# Editing a nanobody against Companilactobacillus shikimate dehydrogenase

The starting design was a 117-residue nanobody with no reliably predicted position on its target, the NADP-dependent shikimate dehydrogenase of Companilactobacillus. All structures and binding changes described here came from computation, and none was measured experimentally.

Target sequence: MSQALYGLIGYPAMHSKSPQMHNAALSRLHIDAKYQAFEFPPTKLDEEVQKLKLMNIQGFNVTMPYKQAIISYLDEVDPLADKLQSVNTVKKVGQKWVGTSTDGPGFWHTIKNYPQKALILGTGGAARSIISSAPADVELKVYNRHSKRFDHHYQQLKELFGIELQPLSEIKNDLSEADLIVNATNAGMSDNESILSVEDLSQAKANAHVVDIIYRDTPTALINNALQAGLTAENGLNMLVGQGILSFNFWFGQPAPEDLMQKMVHQ

Starting nanobody: QLQLVESGGGLVQAGGSMRLSCAASGSYASPYMGWHRQAPGKQRELVAAIGRFGTDYDDSVKGRFTISRDNTKNTVYLQMNSLKVEDTAVYYCARGFFGLRSGYDYWGQGTQVTVSS

A model of the two together, with the target as the first chain:
Amino acid sequence: MSQALYGLIGYPAMHSKSPQMHNAALSRLHIDAKYQAFEFPPTKLDEEVQKLKLMNIQGFNVTMPYKQAIISYLDEVDPLADKLQSVNTVKKVGQKWVGTSTDGPGFWHTIKNYPQKALILGTGGAARSIISSAPADVELKVYNRHSKRFDHHYQQLKELFGIELQPLSEIKNDLSEADLIVNATNAGMSDNESILSVEDLSQAKANAHVVDIIYRDTPTALINNALQAGLTAENGLNMLVGQGILSFNFWFGQPAPEDLMQKMVHQ
Amino acid sequence: QLQLVESGGGLVQAGGSMRLSCAASGSYASPYMGWHRQAPGKQRELVAAIGRFGTDYDDSVKGRFTISRDNTKNTVYLQMNSLKVEDTAVYYCARGFFGLRSGYDYWGQGTQVTVSS
């Protein structure tokens, strides 16, 4: 019997942490499967999808730039993932490919202290995934920098979620009541600038938690500022693991070994 | 700890209406709730699901059933109209943690709905 094939498609994909966490989980649970990365440029998407079908792939993750484009190859898509036009997880069920998104639920899966009020910074794909999957009893406030495209983002957010996008300059109105503050933008990825200052974060509740979905070898400026303000903070590696855990559960119908997957990503 | 308790089931004549309720108690934070049913001799199937920003229905109940949610009471409802004998089943409330169609991890004990002709 051939070993079952799982994987990740993306461009780039070869330096992803997903293979190491999934292969460790498969080995721990004695599942006769492997998980490998498939990296190819967008001009090859159709050709490579046909190759995956011929290889009888049983499931795969999807990362940039294919989360939207993959939808046209799926037989079924979770309605919320379809509404967001973003799929990160595909499973073969019989002869059908079924798509969903574990990005948003993966984020919430890792939140240890469930918030009553969360502030979300950004309106891009990551922000929308987090917003769409928020528990119904969490109050959400969404902020973005006031750019020329602010009105466009405002209309999109209102249409998708019935949420009124607020200018980032107004975030101080909500900081004192926030339990969770999430940077879901790219601010701080390539520089040492922080979307919120130490002074801003000092206005937050003493037990507020800060998540920056960015991850890199050194803490982002936002994380450093949160720690200086006396808050707990984490980077995007936990969200990466959370989406991986839920994809694993979706593929195999059993709980992933969460502590092992965390260890493999943080090593 | 989370508990899901269904109520509102019973006997109803075909063409009638019934409203099921699912009350959550204990710590509760879920983006997705669903109603499933299991008819005699059949597998449990999704009937209706509700997330924060959307709903989904099985084709057999579209236009007749409505799922709704009252977050202030931690309660999910299934309004069932124009009931048919084929709707006879045990109805289960479930909590999901991703997607409208999958990922349900907590289940109620179920409530019987019997539709007589």

Residues are numbered sequentially along each chain, not by an antibody convention. Each mutant was compared with the parent sequence, meaning the best design up to that point.

## S30→D

The S30→D mutant ranked lower than the parent sequence and was dropped. It placed a negative charge in the binder's CDR1, but neither version settled convincingly on the target, so no contacts could explain the difference.

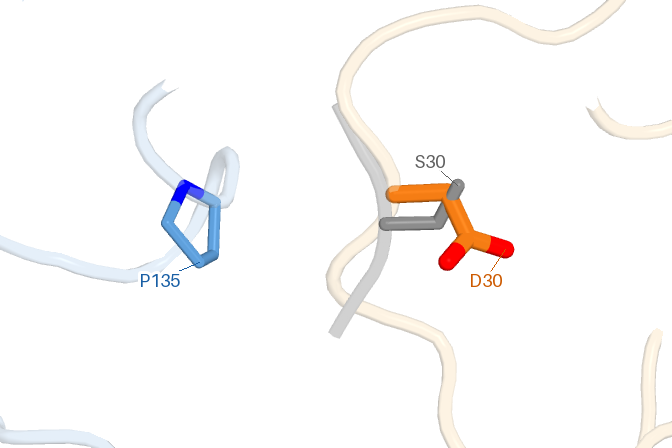
The binder's S30→D edit with target P135, showing the old side chain in gray, the new one in orange and the target in blue. The close-ups each come from a single predicted structure, whose polar contacts are dashed; the text goes by what most predictions agree on, which may be fewer bonds.

## R52→S

Predicted binding was weaker with R52→S in CDR2. A long, positively charged side chain gave way to a small polar one. The binder's placement was uncertain both before and after, so the loss could not be traced to a particular interaction. R52 stayed.

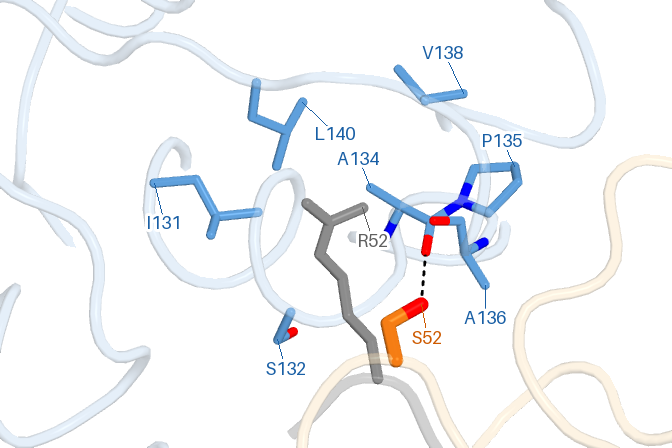
The binder's R52→S edit with target residues including A134, P135, V138 and L140.

## S102→T

The calculation favored S102→T in CDR3. The previously unsettled nanobody now took up a defined position, with its T102 resting against target F250. Threonine keeps serine's hydroxyl and adds a methyl group, which may have offered the aromatic ring a better nonpolar surface or helped shape the loop. This mutant became the parent sequence.

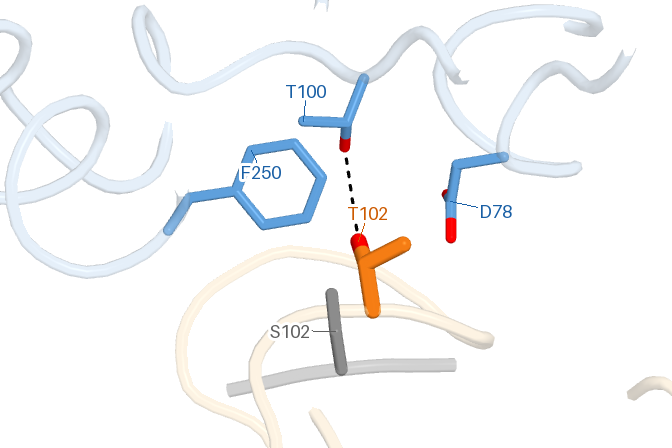
The binder's S102→T edit with target D78, T100 and F250.

## Y28→F

Removing a CDR1 hydroxyl with Y28→F was computed to be unfavorable. Binder Y28 had no consistent partner on the target, and F28 only grazed target D137. Elsewhere, binder A29 gained a contact with target P135, while binder R101 lost its packing against target P79. That trade may have been costly, but the contacts at position 28 itself offered little explanation. Y28 was kept.

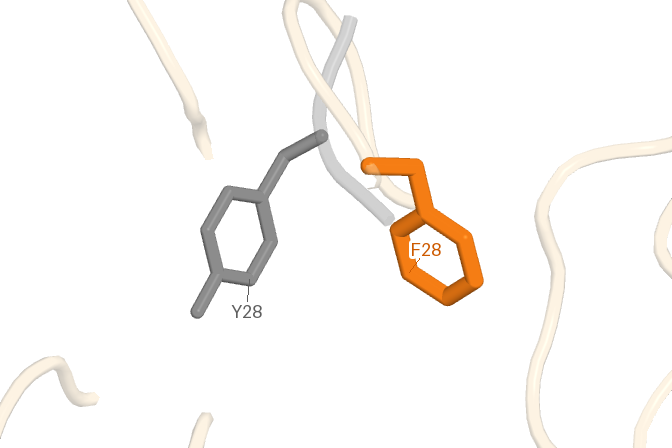
The binder's Y28→F edit, with no target residue near enough to be drawn.

## P31→Y

P31→Y, also in CDR1, gave weaker predicted binding. Binder P31 had lain against target S133, whereas the tyrosine mutant could not be placed with confidence. The large aromatic ring may have been too bulky for a spot occupied by compact proline. The edit was discarded.

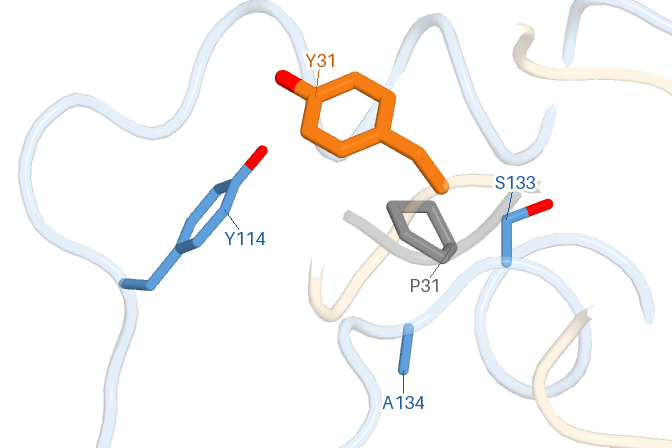
The P31→Y mutant laid onto the parent's pose, with target Y114, S133 and A134.

## D56→G

The CDR2 edit D56→G was disfavored by the calculation. Binder D56 had leaned on target P79, and with glycine there the complex no longer had a dependable arrangement. Both the missing side chain and the added backbone freedom could have contributed. The parent sequence retained D56.

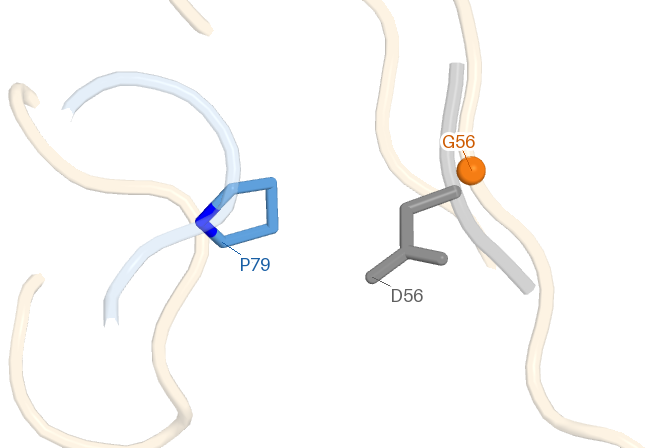
The binder's D56→G edit with target P79.

## F53→W

Enlarging a CDR2 aromatic residue with F53→W produced a lower-ranking mutant. Binder F53 had nestled among target I131, S132, F161 and I163 and formed a backbone hydrogen bond with target K83. With tryptophan, the binder's position became uncertain. This largely hydrophobic site perhaps had room for a phenyl ring but not for an indole, and F53 remained.

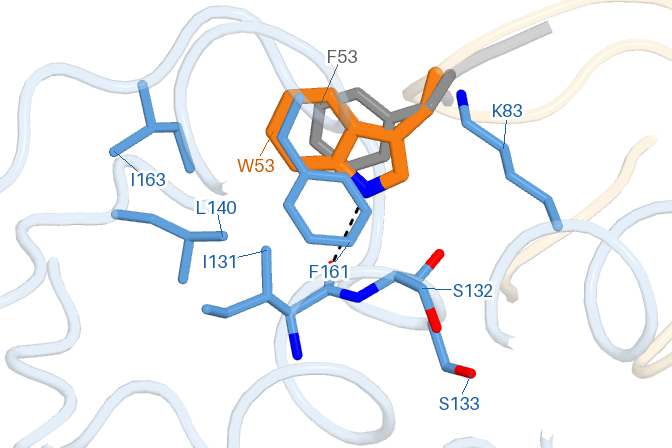
The binder's F53→W edit with target residues including K83, I131, S132, F161 and I163.

## R101→G

Predicted binding was far weaker after R101→G in CDR3. Binder R101 had hydrogen-bonded through its backbone to target D78 and pressed against target P79, but the mutant had no well-defined place on the enzyme. Glycine can in principle make the same backbone bond, so the likelier causes were lost side-chain packing and a loop too flexible to hold that bond in position. The edit was not carried forward.

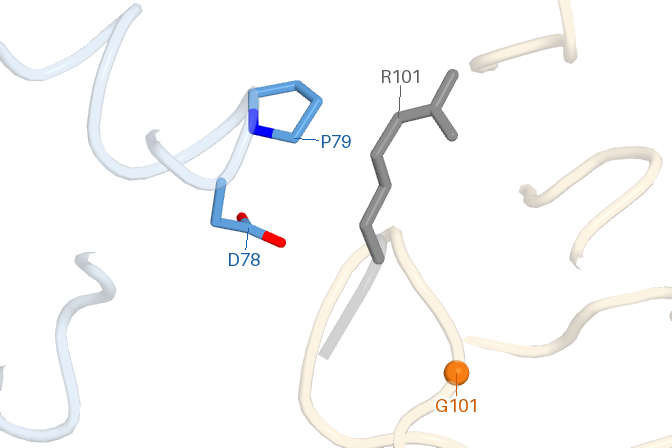
The R101→G mutant laid onto the parent's pose, with target D78 and P79.

## G54→V

With G54→V in CDR2, the mutant ranked far higher. Binder G54 had made no lasting contact, while V54 reached target L80 and K83. Binder Y32 also gained packing against target P105, although the backbone hydrogen bond from binder F53 to target K83 disappeared. Valine probably filled empty space beside the leucine and the hydrocarbon stem of the lysine, and it may have stiffened the loop as well. The parent sequence now carried S102→T/G54→V.

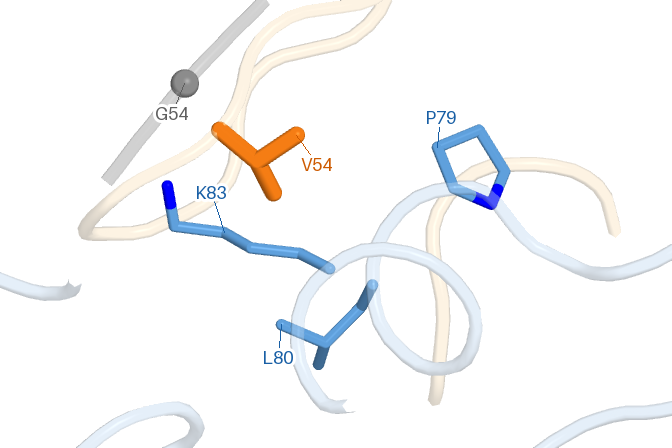
The binder's G54→V edit with target P79, L80 and K83.

## P31→L

P31→L left predicted binding essentially unchanged. In the parent sequence, binder P31 lay along target S133, A134 and P135. The mutant sat in a shifted position, with L31 touching target P105 and S133.

Neighboring binder Y32 changed partners too. It lost its packing with target L80 and P105 and its hydrogen bond to target S133. In return, it packed against and hydrogen-bonded to target D78, and formed another hydrogen bond to the backbone of target L80. The gains and losses apparently balanced, and P31 was retained.

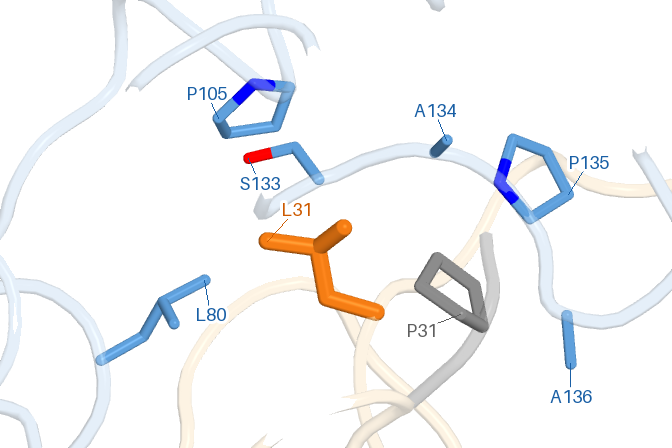
The binder's P31→L edit with target residues including P105, S133, A134 and P135.

## F98→Q

The calculation disfavored F98→Q in CDR3. The ring of binder F98 had spanned target T100, P105, L246 and F250. Of these, glutamine kept only L246, adding a hydrogen bond to its backbone. Packing also thinned in CDR1, between binder P31 and target A134 and between binder Y32 and target P105 and S133. The new polar bond seemed a poor substitute for broad coverage of a mostly nonpolar patch, and F98 stayed.

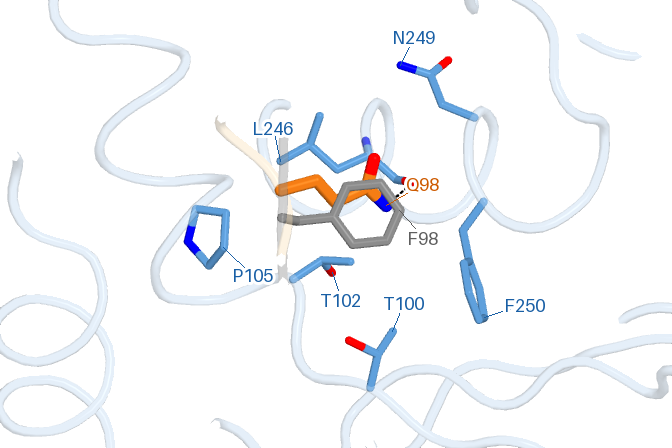
The binder's F98→Q edit with target residues including T100, P105, L246 and F250.

## F53→I

F53→I was computed to be unfavorable. Isoleucine at this binder position still met target S132 and F161, but exchanged target I131 and I163 for L80 and L160. Together with the tryptophan result, this suggested that hydrophobicity alone was insufficient and that the site suited the size and flat shape of phenylalanine. The parent sequence was left as it was.

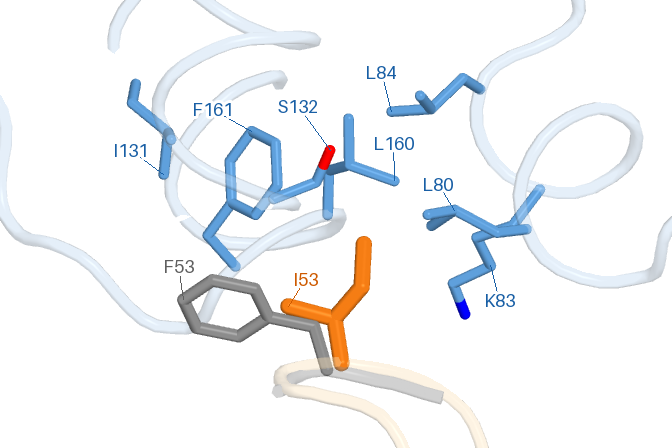
The binder's F53→I edit with target residues including L80, I131, S132, L160 and F161.

## Y32→F

Predicted binding was stronger with Y32→F in CDR1. Binder F32 preserved the tyrosine's packing against target L80, P105 and S133, while giving up the hydrogen bond to S133. A hydroxyl must shed water to enter an interface, and beside leucine and proline that cost may have exceeded what the bond returned. The edit was kept, making the parent sequence S102→T/G54→V/Y32→F.

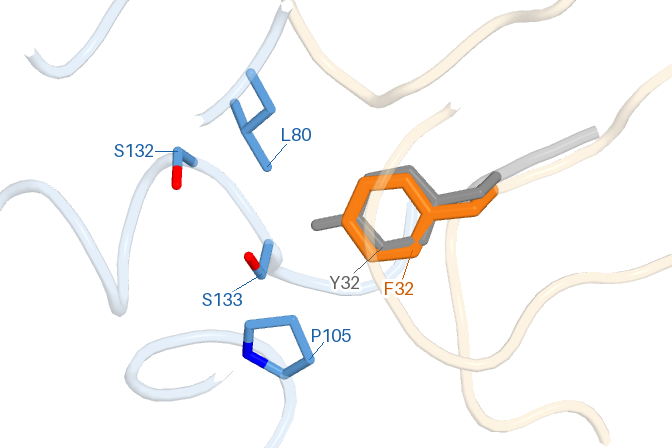
The binder's Y32→F edit with target L80, P105, S132 and S133.

## L100→I

The CDR3 mutant L100→I ranked far lower. Binder I100 maintained the backbone hydrogen bond to target D78 and the contact with target P79, but no longer reached target L80. Farther away, binder P31 parted from target A134, binder F32 parted from target P105, and binder N71 lost its hydrogen bond to the backbone of target A136. Moving the side-chain branch closer to the backbone may have disturbed how the whole nanobody was seated. L100 was retained.

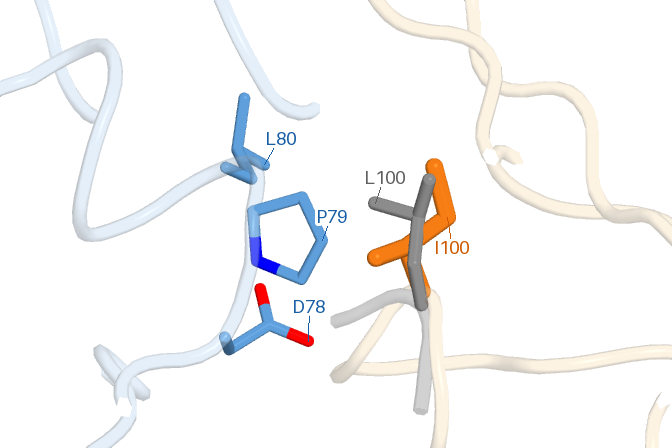
The binder's L100→I edit with target D78, P79 and L80.

## The final design: Y32→F/G54→V/S102→T

The best design overall carried Y32→F/G54→V/S102→T. It ranked far higher than the starting nanobody and had a confidently predicted interface.

Final nanobody: QLQLVESGGGLVQAGGSMRLSCAASGSYASPFMGWHRQAPGKQRELVAAIGRFVTDYDDSVKGRFTISRDNTKNTVYLQMNSLKVEDTAVYYCARGFFGLRTGYDYWGQGTQVTVSS

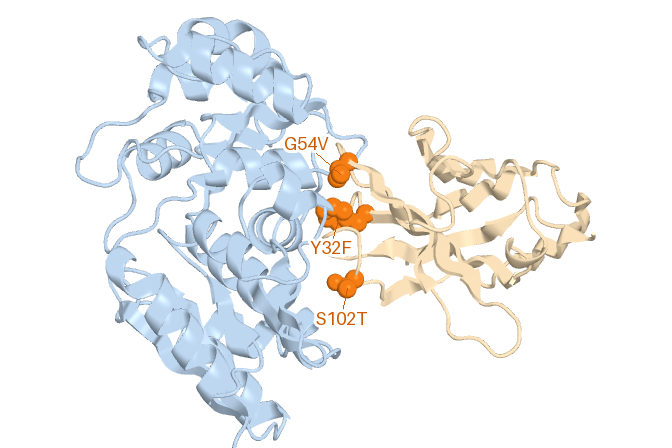
The final complex, with the target in pale blue, the binder in pale orange and the side chains introduced by Y32→F/G54→V/S102→T as orange spheres.

## What this target wants from a binder

The predictions favored closely fitted nonpolar side chains. Phenylalanine was preferred over the alternatives tried at binder position 53, against target I131, F161 and I163, and at binder position 98, against target P105, L246 and F250. Target L80 was surrounded by binder F32, V54 and L100, and binder T102 added a small contact with target F250.

The modelled hydrogen bonds all involved backbone on one side. The main chain of binder L100 and R101 engaged target D78, while binder R52 reached the backbone of target P135 and V138, and binder framework residue N71 reached that of target A136. Binder P31 and D56 supplied further packing, with leucine tolerated at position 31. Binder A29, R69 and F97 also touched the target but, like N71, were never varied.

The calculations argued against glycine at binder positions 54, 56 and 101, bulky rings such as Y31 and W53, and polar groups in nonpolar surroundings, as with Y32 and Q98, even when these made hydrogen bonds. They also disfavored binder F28, D30 and S52, for less clear reasons. Finally, I53 and I100 showed that swapping one hydrophobic side chain for another could weaken predicted binding, so shape appeared to matter along with chemistry.